# Shaping a minibinder for a cyanobacterial monooxygenase

The target is an antibiotic biosynthesis monooxygenase from Cyanophyceae, possibly a single domain of the protein. Its site spans helices, loops and a strand, and mixes hydrophobic side chains with polar and charged ones.

Target sequence: MVASGPIPQAVSPQEDRSTMTGVVRTIGKVIAKPGKADALKALLMEVTELARENPGCLRFELLQGHANPGEFVTLGTWQDDAAFQSHFRSGYIDEFMREIPDLVDHPPDIQWYSPVM

Starting sequence of the 65-residue binder: VERIIREVVEEVQKESHLSPKLIEHAAWFARVVFELLEYQYAGDAERVEREFREFFRDLLRRLAQ

Predicted starting complex, target first:
């Protein structure tokens, strides 16, 4: 009867929004410095493999741009917000953060979304 | 969140050296985490700030090693 009880849900609907969220989709865009595309690709492949081992990661894909081979896109699917947050607390992010400044001119652009359809 | 980022950077810089480029990239990641915390704990700004400070301080300290 808890889920159908009006009082707990009436107290603060926004209070429970993030704990009841479904799947989170993420897009990361990373653009290599000239001459650094292969190194950036290798680093991103390593992150991809380790992210896939994260229990809350449902899918993690790495794409390379056809028009600009130095551009890479990561596509992530995480079971919820907490799962995506755990990605940033993982040890492989430390290595990524140390190596990435030498490979790009601008920080990675990471955005997250709720699926609509 | 910029005030919090600045305060945490200043705190860690007192005990460790971090390059400006490394700080820039860490702050970009941290802003994503801050947005996620704001979504997860909507309406509880005190908790968002507390958890963000803990996350970012820990990240910077690990990167400084």

All structures and binding effects here come from evaluating computer models, not from measurement. Each variant is made from, and compared with, the parent sequence, meaning the best design so far.

## L37Y

Binder L37, on helix 2, only grazes target Q85. What does L37Y do to binding? It has essentially no predicted effect.

Tyrosine rests against Q85 and hydrogen-bonds to target R89, but binder E24 and H25 lose touch with target P107. The gains and losses may cancel.

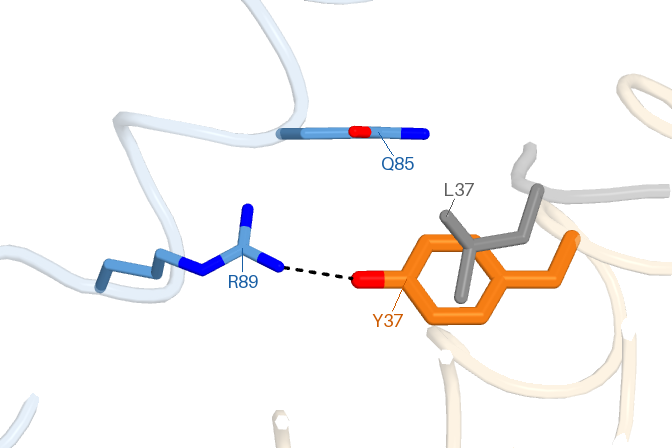
L37Y, with the old side chain gray, the new one orange, and target Q85 and R89 blue. These views use one predicted model apiece and draw its polar contacts as dashes; the text follows the consensus of the predictions, so the two can differ.

## F29R and V32M

On binder helix 2, F29 contacts target F88, I93, F96, M97, P108 and I110, while V32 meets target F84, F88 and I110. Do F29R and V32M make a better, worse or equivalent binder? A worse one, by prediction.

The modelling cannot place this variant reliably. Burying arginine's charge among hydrophobic residues is a plausible cause, though the two replacements are not separated.

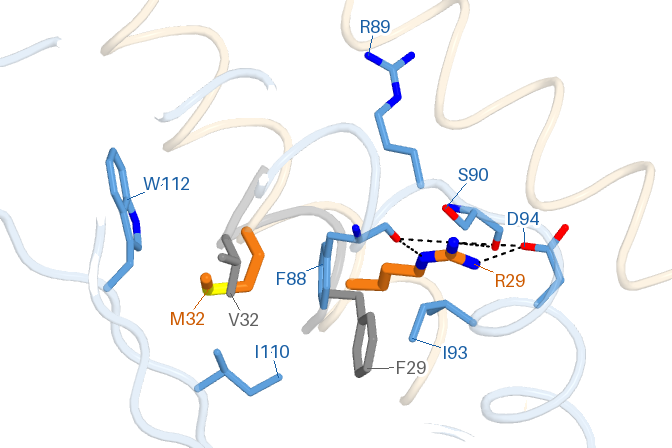
F29R and V32M, shown with target residues including F88, I93 and I110.

## Q40F

Binder Q40, on helix 2, hydrogen-bonds to target Q85. Is the Q40F variant expected to bind worse? Yes, worse.

Phenylalanine lies against target D81 and Q85 but cannot form that hydrogen bond. This polar patch probably prefers a polar partner.

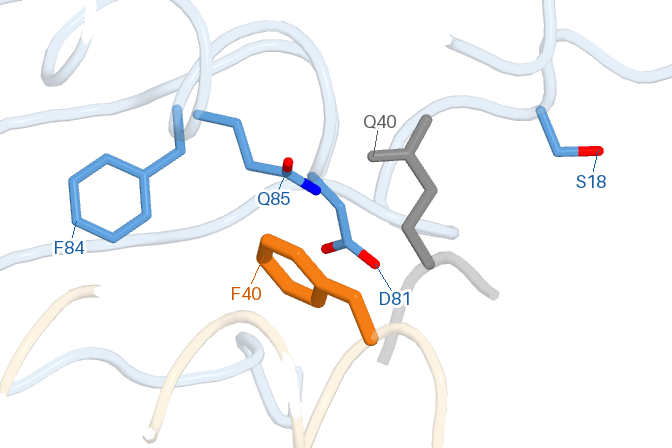
Q40F beside target D81, F84 and Q85.

## L37N

L37N puts a small amide where the binder's leucine brushes target Q85. Is it affinity-enhancing, affinity-reducing or neutral? Roughly neutral, as computed.

Asparagine hydrogen-bonds to Q85, while binder E24 loses target P107. The new bond may be worth little more than the bonds to water it displaces.

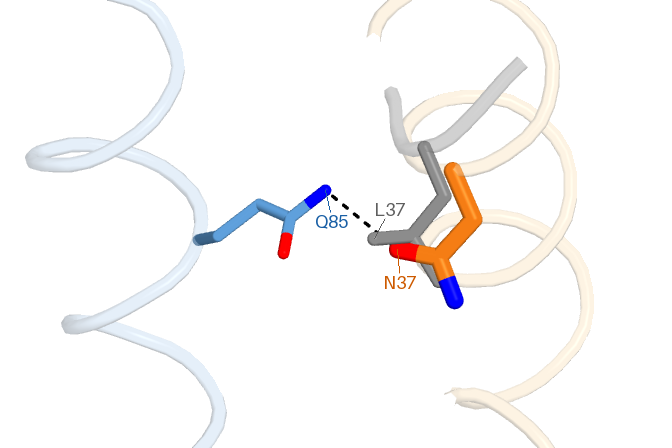
L37N next to target Q85.

## V32W and L59V

Binder V32 sits against target F84, F88 and I110, and binder L59, on helix 3, scarcely reaches target D94. What do V32W and L59V do to predicted affinity? They lower it.

Tryptophan keeps valine's partners, adds target W112 and hydrogen-bonds to the I110 backbone, while V59 meets target M97. However, binder H25 loses target I100 and P107. The bulky ring may disturb the helix's seating, but either replacement could be responsible.

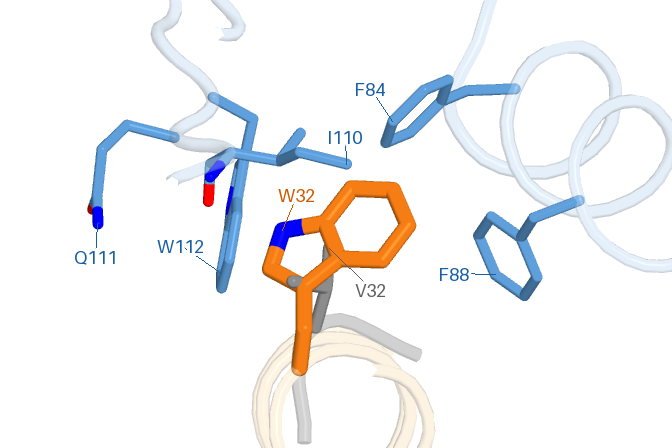
V32W among target F84, F88, I110 and W112.

## H25Y

Binder H25, on helix 2, touches target I100, P101 and P107. Does H25Y change binding? Not appreciably, in the prediction.

Tyrosine keeps those partners and extends along the target loop to V104, H106 and P108. The contacts do not explain why this wider reach brings no benefit.

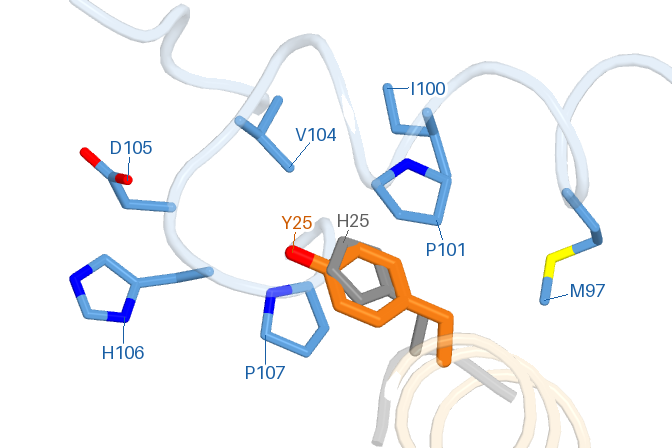
H25Y with target I100, P101, V104, H106 and P107.

## F29H

F29H puts a polar ring where the binder's phenylalanine meets the hydrophobic patch around target F88 and M97. Is the result better, worse or equivalent? The modelled binder is worse.

Histidine hydrogen-bonds to the F88 backbone and still touches target F88, I93 and M97, but loses F96, P108 and I110. One hydrogen bond probably cannot repay the cost of burying a polar group here.

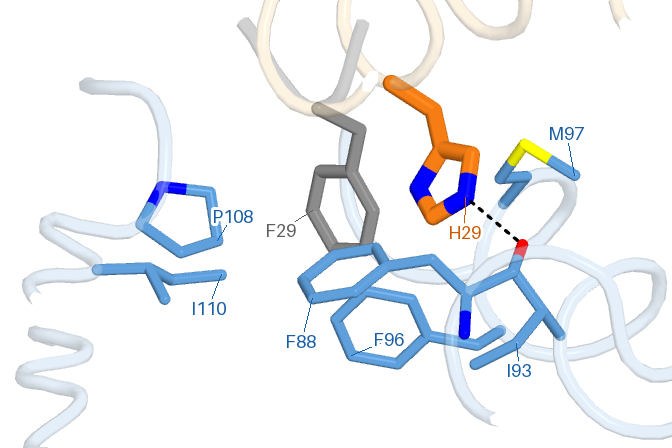
F29H amid target F88, I93, F96, M97, P108 and I110.

## L36V

Binder L36, on helix 2, lies against target F84, Q85 and W112. Is the L36V variant predicted to bind worse? No, better, and it becomes the parent sequence.

Valine retains those partners and adds target D81, which also gains a hydrogen bond from binder Q40. The shorter side chain may let this part of the helix settle closer.

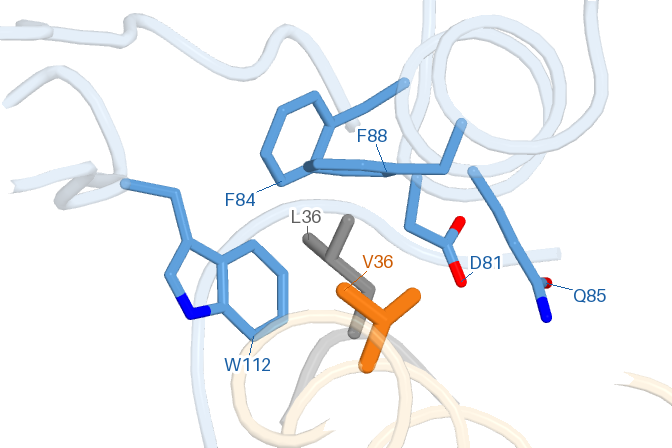
L36V with target D81, F84, Q85, F88 and W112.

## H25F

In the new parent sequence, binder H25 still meets target I100, P101 and P107. Does H25F enhance affinity, reduce it or leave it alone? Computed affinity stays about level, so histidine remains.

Like tyrosine, phenylalanine adds target V104, H106 and P108. In this background, covering more of the loop seems insufficient.

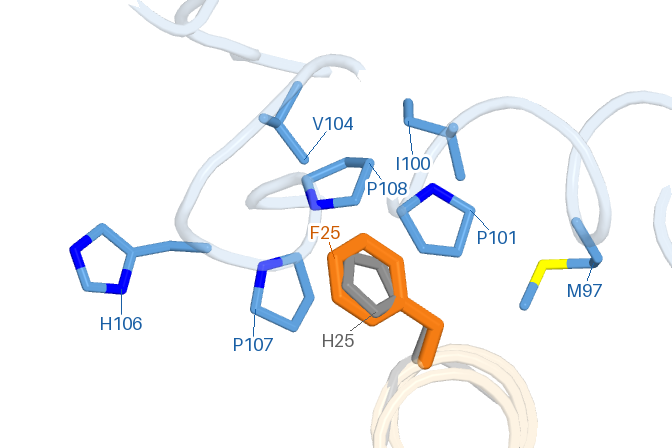
H25F beside target I100, P101, V104, H106, P107 and P108.

## L22F and R62G

Binder L22, on helix 2, skims target M97 and R98. Binder R62, on helix 3, forms a salt bridge with target D94 and a backbone hydrogen bond to R98. What happens to affinity with L22F and R62G? It is predicted to fall sharply.

F22 reaches target P101, and glycine keeps the backbone bond, but the salt bridge disappears. That loss and glycine's tendency to destabilize helices are likely contributors, although L22F may share the blame.

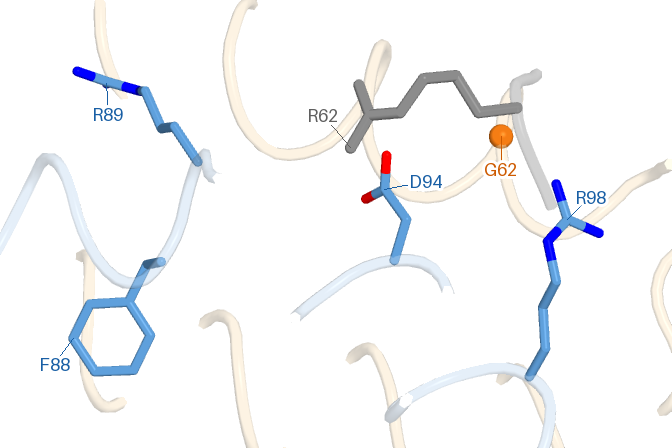
R62G with target F88, R89, D94 and R98.

## V33R

Binder V33, on helix 2, rests on target F88. How does V33R affect binding? It greatly impairs predicted binding.

Arginine leaves F88, forming a salt bridge with target D81 and a hydrogen bond to Q85, but also approaches the target's positive R89. Binder V36 and Y39 both lose D81. Repulsion and disrupted packing probably outweigh the new bonds.

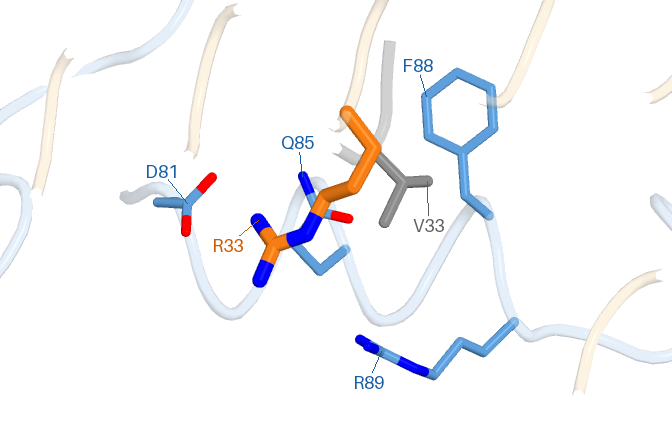
V33R among target D81, Q85, F88 and R89.

## F29L

Binder F29 now contacts target F88, I93, F96, M97 and I110. Does F29L give a better, worse or equivalent binder? A better one, as modelled, and L29 joins V36 in the parent sequence.

Leucine touches just F88 and M97, while neighbouring binder W28 gains target I110. Taken with the histidine result, this suggests that the position needs hydrophobic character and a comfortable fit more than a ring.

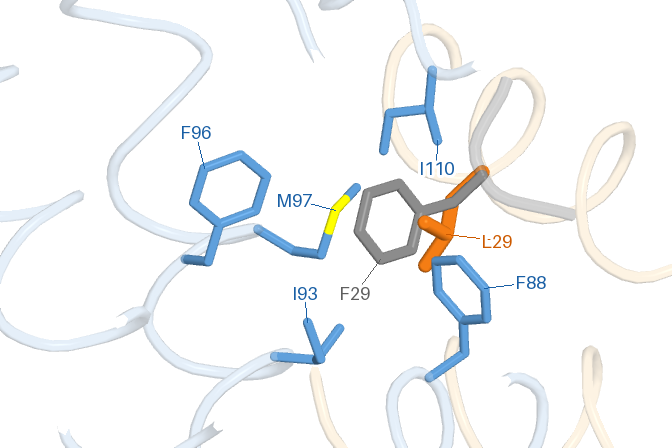
F29L with target F88, I93, F96, M97 and I110.

## Y39Q

Binder Y39, on helix 2, leans on target D81 and W112. Should we expect the Y39Q variant to bind worse? Yes, it is predicted to.

Glutamine hardly reaches either residue, and hydrogen bonds from binder E35 to W112 and binder Q40 to D81 vanish. The tyrosine ring may brace this whole group of interactions.

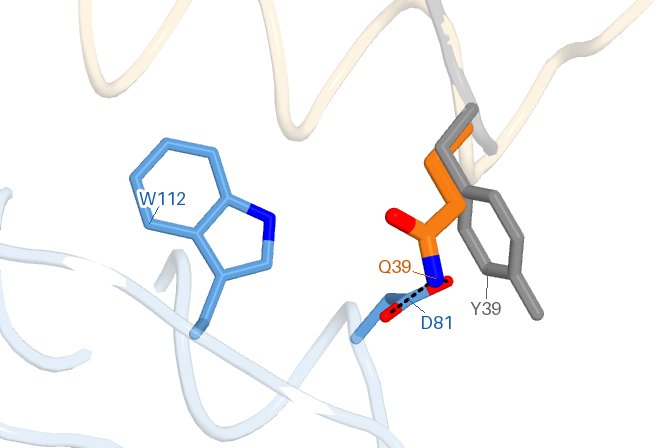
Y39Q beside target D81 and W112.

## L37D and L59V

Binder L37 now rests against target Q85, while binder L59 only brushes target D94. Are L37D and L59V together affinity-enhancing, affinity-reducing or neutral? Affinity-reducing, by computation.

Aspartate hydrogen-bonds to Q85 and forms a salt bridge with target R89, while V59 finds no lasting partner. The binder shifts, losing contacts that include its E35 bond to target W112. That movement may cost more than the salt bridge supplies, but neither replacement is tested alone.

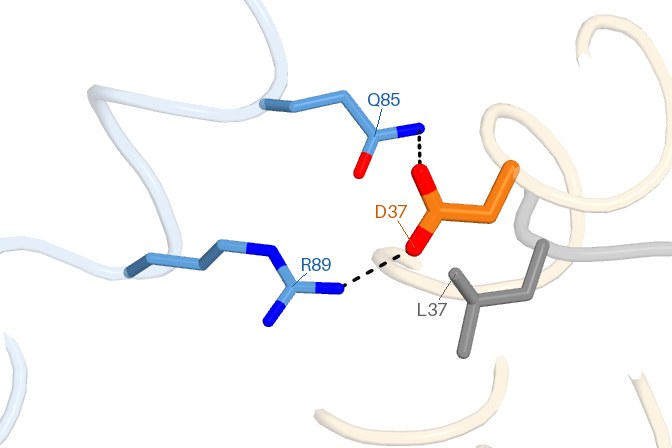
L37D with target Q85 and R89.

## H25F alongside L29

With L29 in place, binder H25 continues to touch target I100, P101 and P107. What does H25F do to affinity here? It raises the predicted affinity, and F25 is carried forward.

Phenylalanine adds target V104 and H106, and binder W28 gains target F96. Only F29L distinguishes this from the earlier H25F variant, so the smaller residue one helical turn away may help the ring sit favorably.

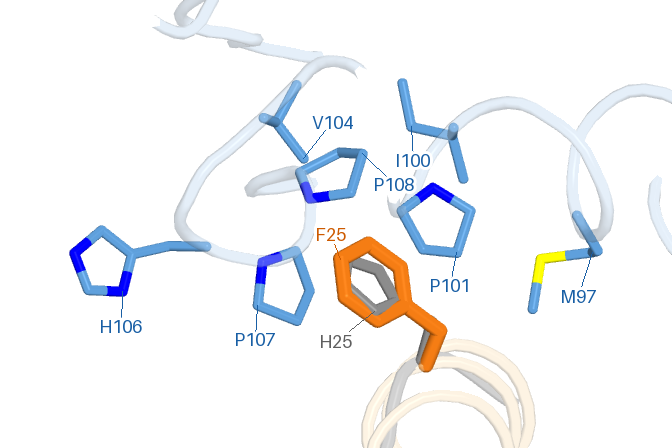
H25F with target M97, I100, P101, V104, H106 and P107.

## W28S and L59F

Binder W28, on helix 2, contacts target F96, M97, P107, P108 and I110 and hydrogen-bonds to the P108 backbone. Binder L59 still grazes target D94. What do W28S and L59F do to binding? They improve it in the prediction, and both are kept.

Serine touches only P107, while F59 settles against target I93 and M97. Binder K21 gains hydrogen bonds to the backbone of target P101 and V104, despite nearing the target's like-charged K33. Moving bulk from helix 2 to helix 3 may improve the fit, though the credit belongs to the pair.

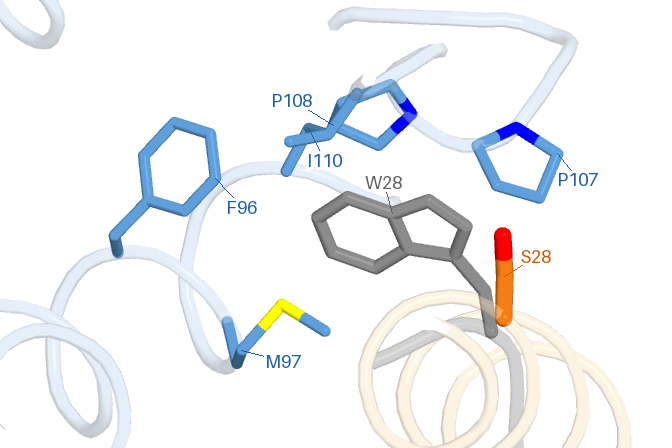
W28S with target F96, M97, P107, P108 and I110.

## What the target asks of a binder

The best design combines H25F, W28S, F29L, L36V and L59F. It is predicted to bind far better than the starting design, with a confidently modelled interface.

Final sequence: VERIIREVVEEVQKESHLSPKLIEFAASLARVVFEVLEYQYAGDAERVEREFREFFRDFLRRLAQ

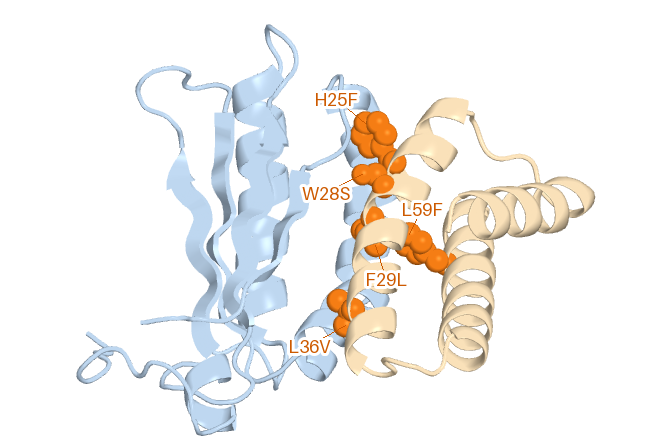
The whole final complex, with the target pale blue, the binder pale orange and side chains that differ from the start as orange spheres.

The predictions favor a hydrophobic face of modest side chains on binder helix 2: leucine at 29 against target F88 and M97, and valines at 32, 33 and 36 across the target surface formed by F84, F88, I110 and W112.

Aromatic rings are favored around that core. Binder F25 covers the target loop near P107, helping once L29 is present, and binder Y39 meets target D81 and W112. Binder F59, paired with a small serine at 28, reaches target I93 and M97. The favored design also keeps polar links from binder K21 to the target loop backbone, E35 to target W112, Q40 to target D81 and R62 to target D94.

Binder position 37 tolerates tyrosine or asparagine without gain. The predictions discourage polar residues at 29, arginine at 33, glutamine at 39 and phenylalanine at 40. Paired replacements also cast doubt on larger residues at 32, aspartate at 37, valine at 59 and glycine at 62. Overall, they favor side chains that fit alongside their neighbours, since added contacts alone often bring no improvement.